Engineer: The target is a NUDIX hydrolase from Cupriavidus.

Target sequence: MTIVKRSAGLVVMRQFGDQWCCLVLRAYRNWDFPKGQPEPGEELLQAALRETKETGLSVPELPWGEDYRETEPYSKGKVVRLYIALSRQGDVTLPVSAEFGRPEHHEFRWVPLDRAQELLPPRFWPMLGWAQAGGAGAG

Starting binder: DLDERLERAHDEGWREVEAAGYSARDNERLFIHRVIDVALIAMNNPLDLDEIRRQRRRAMARALARLAQ

Predicted starting complex, target first:
């Protein structure tokens, strides 16, 4: 499989009571993690952090450092790289994109990890398992 | 065929937004975004954010070209 494009994002986790949740964002009918393509000269982790900062969250902690997983290639060679992040804040905003003049997402949710599969497309399901197991290992 | 569906959705969106009383001459950004929103909703297509961004860029370029005429 020829990889054409990589995007980078974060599985942003936050504990609500005794339950771990991850942040998911909806644009139209699609649920996703905060992610995007790197800008020229930008490393993938930098892109993931920048895209996540656009949700209004403070710089999240990376308890697993630069450990990551990538999706299988999809949609003509796209791959998403995901890191695990921890946020102690749940205050998400959907700011107006300067490029488009409106928020890029319609909704956000903090969703229990065992329920996030109901919203996210199958390419992300192994990432949920990785996040639930504590994010050990690198891809 | 996805491009054809998008073109039809944009044309319908343009008409619908004008019928709702918006004018591109009064507020170009608002008008364009409303057209794009109507078009992408009408396509009812499960796109990821990267593809949505691509479609929005295409729609903005098309709308600006149309308004420049």

Analyst: Structures and outcomes alike are computed, not measured, and each effect comes from comparing predicted interfaces.

Engineer: Does predicted binding rise after R57F, in the binder's third helix?

Analyst: No, it falls. A positive side chain becomes an aromatic ring, but neither the start nor the mutant is placed reliably on the target, so no contact explains the drop.

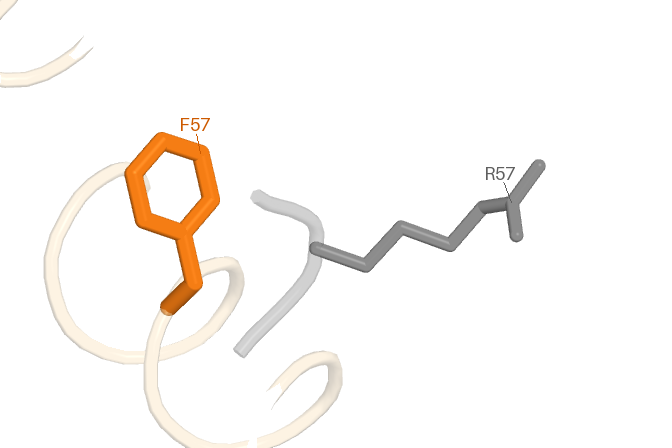
R57F, with the old side chain gray and the new one orange; target residues, blue when drawn, are too distant to appear. In every panel, a dashed line is a polar contact in that particular model; some don't hold up in repeat predictions, and the text doesn't count them.

Engineer: Is R57I, at the same position, predicted to improve on the start?

Analyst: No, it is a step backward, again without a dependable pose. Both hydrophobic replacements lose ground, which suggests that arginine's charge or polarity is useful here.

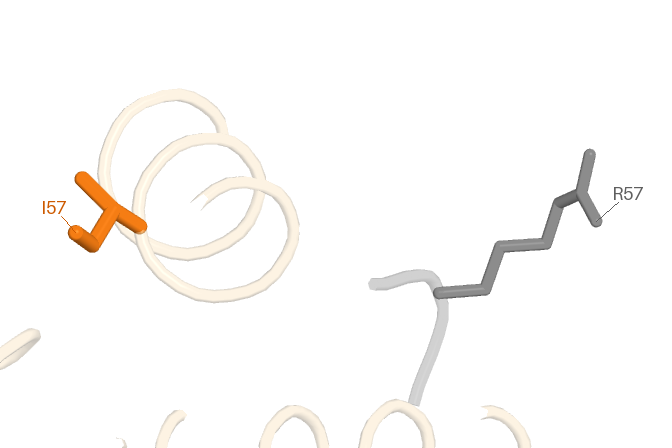
R57I, with no target residue near enough to draw.

Engineer: True or false: L47F, in the loop before the binder's third helix, strengthens predicted binding.

Analyst: False; it is essentially unchanged. The position seems to tolerate a larger, aromatic side chain, though the docking remains uncertain. Leucine stays.

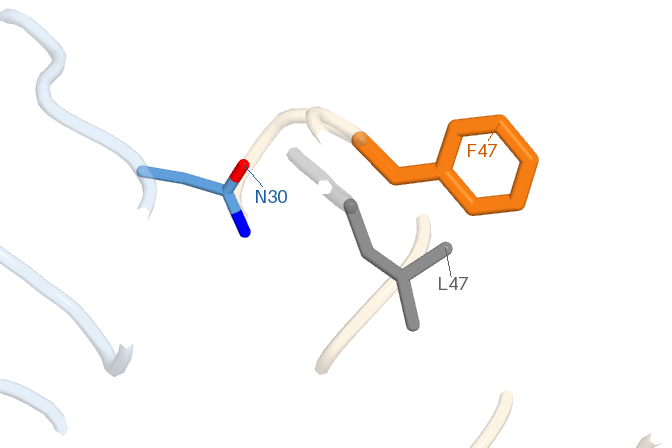
L47F, shown with target N30.

Engineer: With M60V in the third helix, would you expect a stronger or weaker binder?

Analyst: Weaker, by the prediction. There are no trustworthy contacts to compare, but valine is shorter than methionine and less suited to a helix, and either could matter.

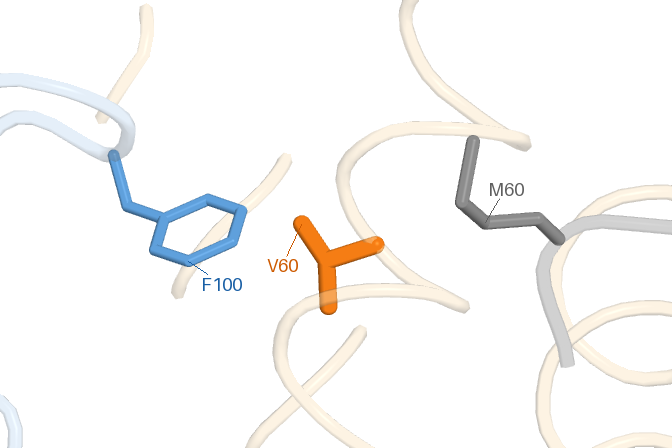
M60V, shown with target F100.

Engineer: The loop substitution D48W would impair recognition of the target. True?

Analyst: True, predicted recognition suffers. A small acid gives way to a bulky indole. Size or lost charge could be responsible, but the poses are too uncertain to tell.

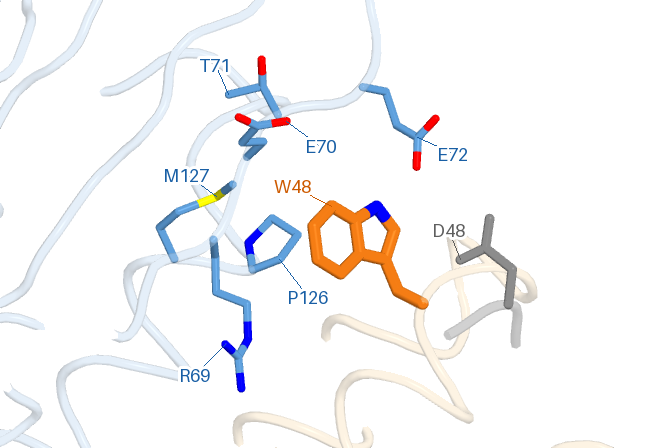
D48W, shown with target R69, E70, T71, E72, P126 and M127.

Engineer: Does computed binding rise with D48R instead?

Analyst: No, it falls. This reverses the charge, and the binder still has no clear placement. Together with the tryptophan result, it hints that this position prefers something small or acidic.

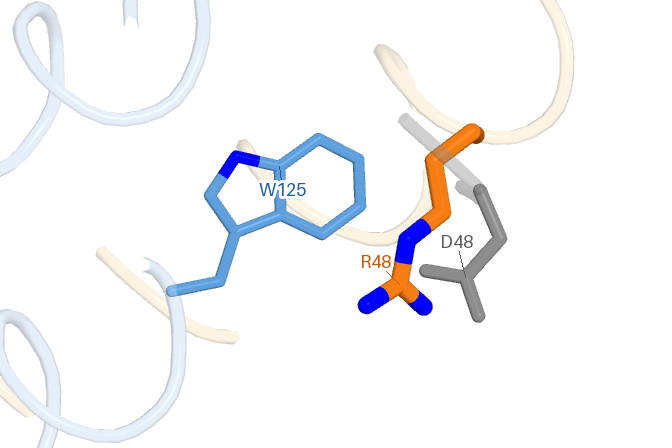
D48R, shown with target W125.

Engineer: Is E51P, early in the binder's third helix, a predicted improvement?

Analyst: No, a step backward. Proline removes both a negative charge and the backbone amide hydrogen, and may disturb the helix. That is chemical inference, as neither version docks convincingly.

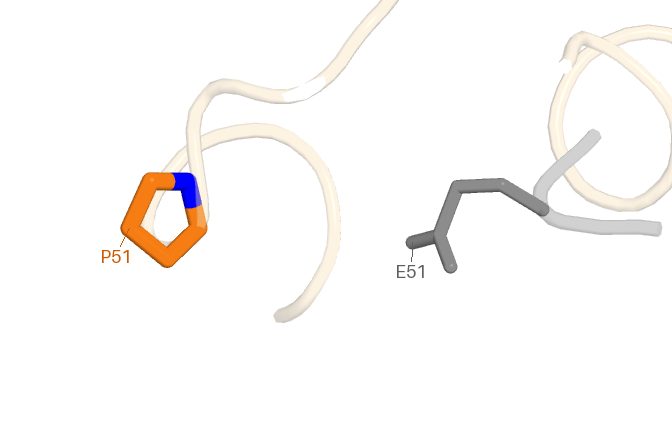
Binder substitution E51P, with no target residue close enough to show.

Engineer: True or false: L49N, at the start of that helix, strengthens binding in the prediction.

Analyst: False; modelled binding weakens. Polar asparagine may give up useful hydrophobic surface, though no reliable pose confirms it. The starting design remains the current lead.

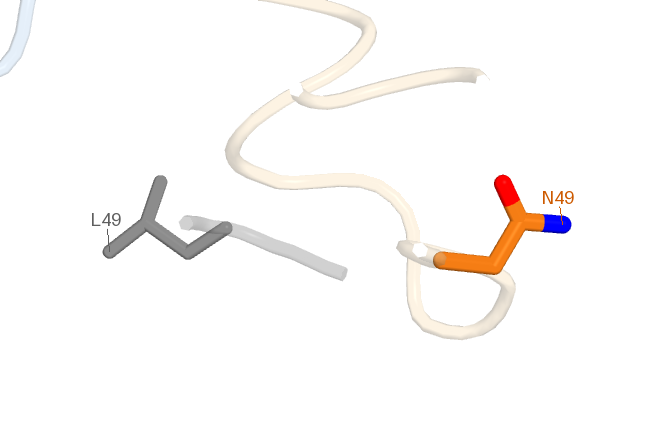
L49N, with no target residue within drawing range.

Engineer: If N44G were made in the binder's loop, would you expect stronger or weaker binding?

Analyst: Stronger, as predicted, and this mutant becomes the current lead. The binder now has a credible pose, yet G44 makes no consistent contact with the target. The benefit is probably indirect: glycine allows backbone angles that other residues find costly, which may help the loop position its neighbours.

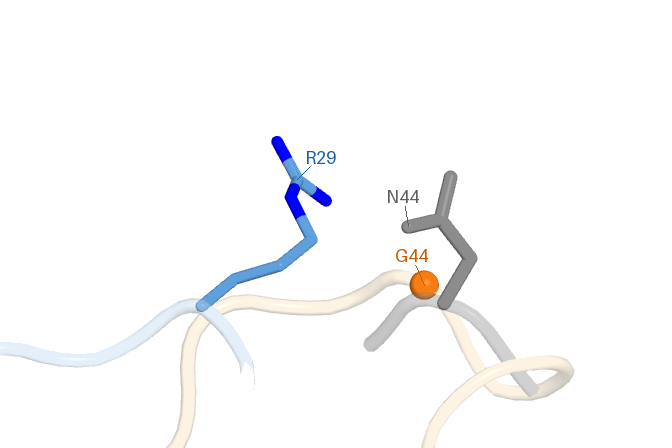
N44G, shown with target R29.

Engineer: On that N44G background, R56E in the third helix would impair recognition. True?

Analyst: True, it is predicted to. Binder R56 hydrogen-bonds to target Y28 and rests against target F100, although it also lies near the like charge of target R102. Glutamate might ease that repulsion, but the mutant has no settled pose. Arginine's contacts apparently outweigh its electrostatic cost.

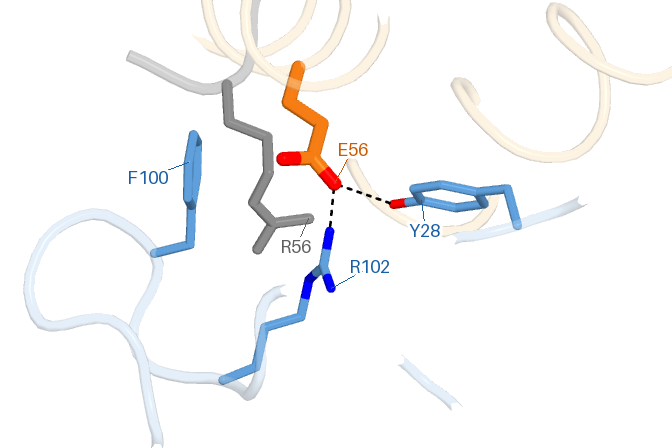
R56E, shown with target Y28, F100 and R102.

Engineer: Back in the loop, does predicted binding rise after D48Y?

Analyst: No, it falls sharply. In the current lead, D48 forms a hydrogen bond with target Y74 and a salt bridge with target K78. Tyrosine is bulky and uncharged, and with it the docking becomes uncertain. A need for a compact acid would also fit the tryptophan and arginine results.

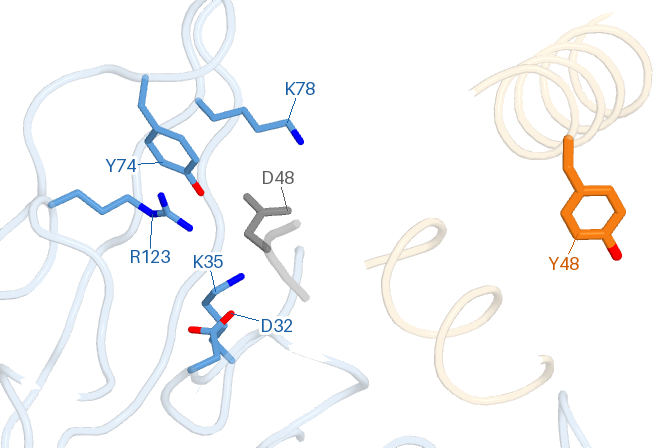
D48Y, shown with target D32, K35, Y74, K78 and R123.

Engineer: Is I52M, in the third helix, expected to improve on the current lead?

Analyst: No, it is a large step backward. Binder I52 nestles against target A27 and Y28, whereas the methionine mutant cannot be placed with confidence. Both residues are hydrophobic, so this patch probably depends on isoleucine's compact, branched shape.

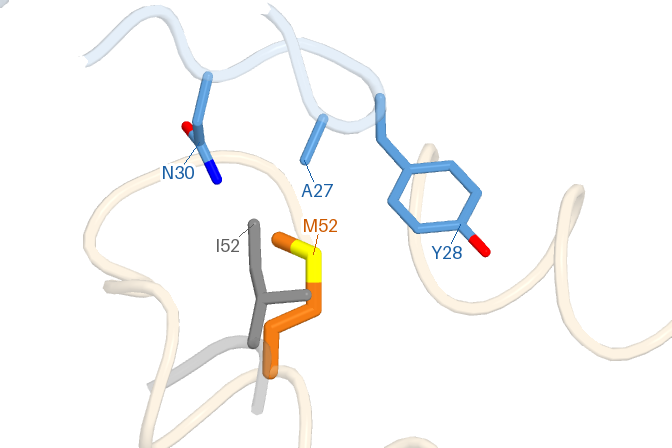
I52M, shown with target A27, Y28 and N30.

Engineer: True or false: the loop substitution D48Q strengthens modelled binding.

Analyst: False; it gets much weaker, and the pose is no longer dependable. Glutamine can still form hydrogen bonds, but it is longer and cannot make the salt bridge to target K78. Polarity alone seems insufficient. Every replacement for D48 is both larger and non-acidic, so size and charge cannot be separated.

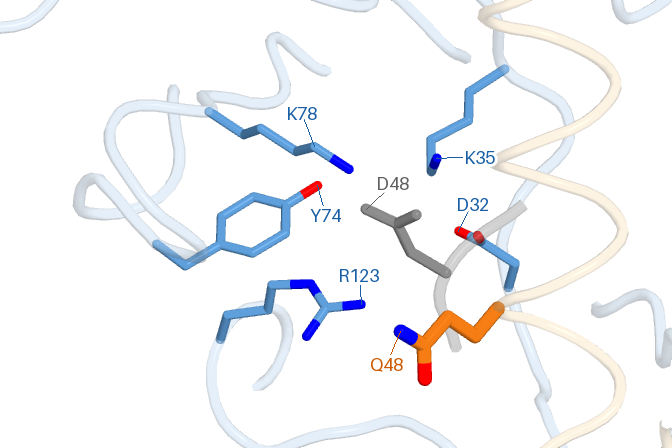
D48Q, shown with target D32, K35, Y74, K78 and R123.

Engineer: Would L47Q, next door in the loop, give a stronger or weaker binder?

Analyst: Neither; predicted binding is comparable, and leucine is kept. The backbone hydrogen bond at this position switches from target N30 to target R123. Binder D50 gains a salt bridge with target K78 but loses its hydrogen bond to target S7, while binder D48 and L49 lose their contacts with target Y74 and H105, respectively. Since phenylalanine is also tolerated, the side chain at 47 seems to matter little.

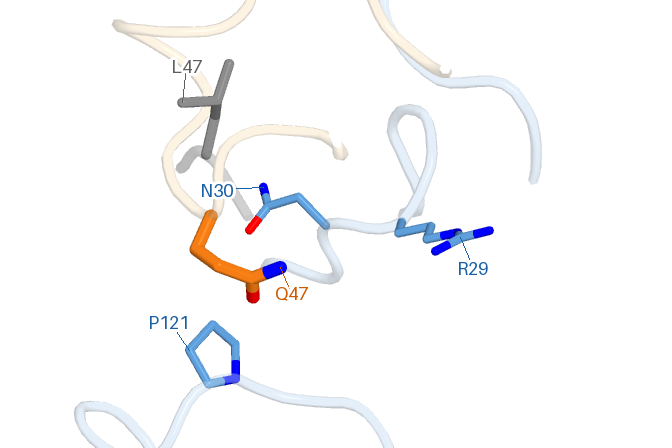
L47Q, shown with target R29, N30 and P121.

Engineer: R53D, in the third helix, would impair recognition. True?

Analyst: True, and the predicted loss is large. Binder R53 hydrogen-bonds to the backbone of target K35 and forms salt bridges with the target's E51 and E104, also lying against the latter. The mutant has no reliable placement. Aspartate would bring a short, negative side chain to an acidic patch, probably turning attraction into repulsion.

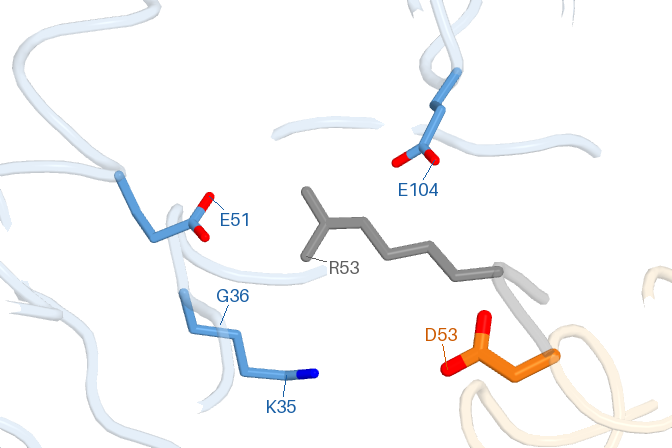
R53D, shown with target K35, G36, E51 and E104.

Engineer: Turning to the binder's second helix, does computed binding rise after D37L?

Analyst: No, it drops steeply. D37 touches and hydrogen-bonds to target Y28, and it forms a salt bridge with target R102. Leucine has a similar branched outline but can make neither polar interaction, which may be why the mutant lacks a well-defined pose.

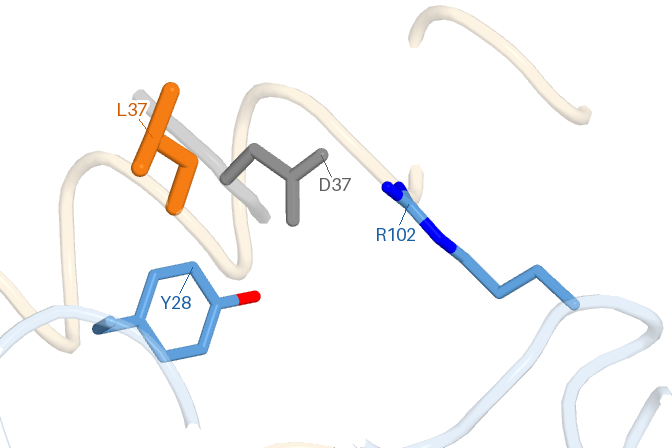
D37L, shown with target Y28 and R102.

Engineer: Is L49M, at the start of the third helix, predicted to improve on the current lead?

Analyst: Yes, it is an improvement, and the current lead becomes N44G/L49M. Leucine contacts target H105 and makes a backbone hydrogen bond to target D32. Methionine lacks that bond but lies against both E104 and H105 of the target, and binder M60 now meets target F100. A longer, flexible, nonpolar chain seems to fit here, consistent with the setback from short, polar asparagine.

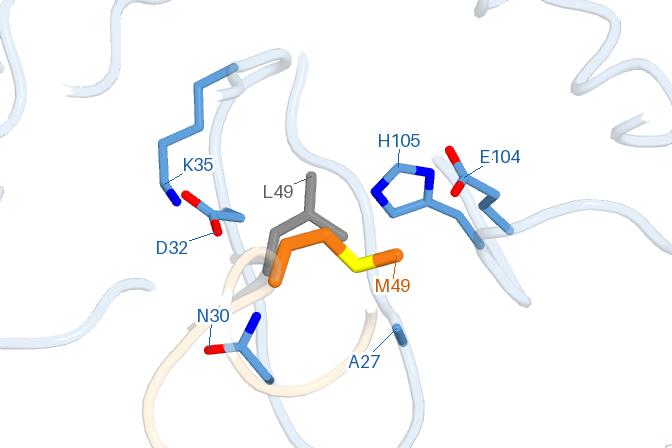
L49M, shown with target A27, N30, D32, K35, E104 and H105.

Engineer: True or false: adding P46D in the loop strengthens binding.

Analyst: True, predicted binding improves greatly, and P46D joins the current lead. Proline only grazes target N30, whereas D46 makes a backbone hydrogen bond to it. Elsewhere, binder I41 comes against target R29, and binder R56 gains a salt bridge with target E104 and no longer sits close to target R102. Binder D37 loses its hydrogen bond to target Y28. Because the new bond at 46 involves backbone, the gain may owe more to removing proline's constraints than to adding a charge.

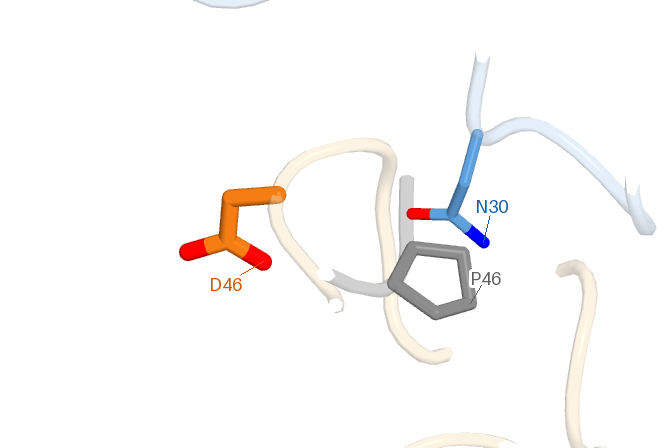
P46D, shown with target N30.

Engineer: If N45E were added in the same loop, would you expect a stronger or weaker binder?

Analyst: Weaker, according to the prediction, so asparagine stays. N45 rests against target R29. Glutamate keeps that contact and adds a salt bridge to it, but the backbone hydrogen bond between binder D46 and target N30 disappears. The loop's fit seems to be worth more than the added charge pair.

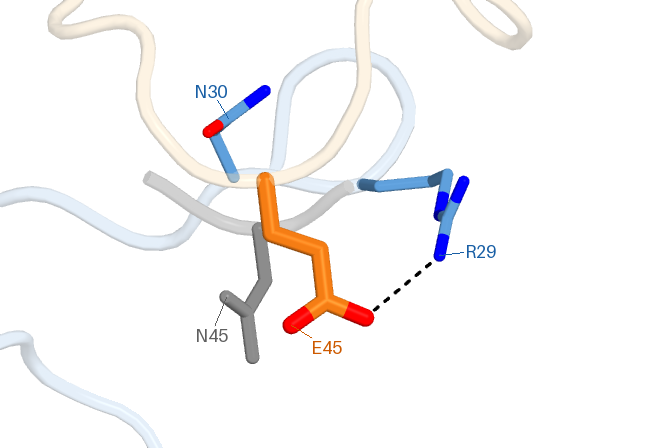
N45E, shown with target R29 and N30.

Engineer: Which design ranks best overall?

Analyst: N44G/P46D/L49M, which has a confidently modelled interface and is predicted to bind far better than the start.

Its sequence: DLDERLERAHDEGWREVEAAGYSARDNERLFIHRVIDVALIAMGNDLDMDEIRRQRRRAMARALARLAQ

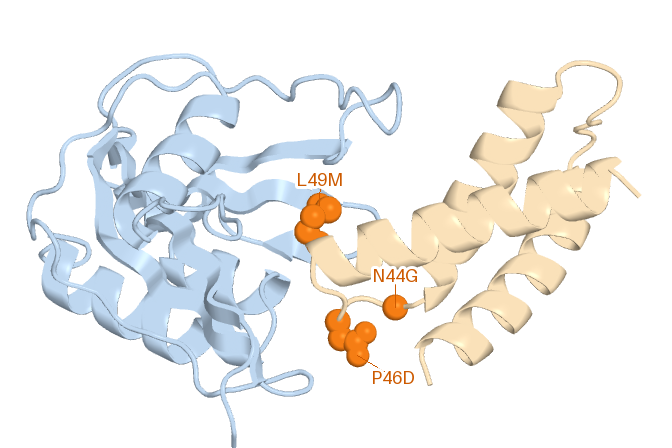
The whole final complex, with the target pale blue, the binder pale orange and the substitutions N44G, P46D and L49M as orange spheres.

Engineer: What does this target want from a binder?

Analyst: The predictions favor nonpolar packing around target Y28, supplied by binder L40, I41 and I52, with isoleucine preferred to methionine at 52. Methionine does suit position 49, against target E104 and H105. Binder H33 and R56 cover target F100, though H33, L40 and I41 are supported only by their modelled contacts.

They also favor matching charges around that packing. Binder R53 and R56 pair with target E104, and binder R57 with target E99. Binder D48 and E51 pair with target K78, and D48 also hydrogen-bonds to target Y74. Aspartate is much preferred to leucine at binder position 37, although its contacts belong to an earlier lead.

In the binder's loop, the favored arrangement is glycine at 44, asparagine at 45 beside target R29, and aspartate in place of proline at 46, with positions 46 and 47 making backbone hydrogen bonds to target N30. The side chain at 47 has some latitude.

The predictions argue against acids at 53 or 56, hydrophobic residues at 57, larger non-acidic residues at 48, asparagine at 49, proline at 51 and valine at 60. They also disfavor a salt bridge at 45 that comes at the cost of the loop's backbone fit.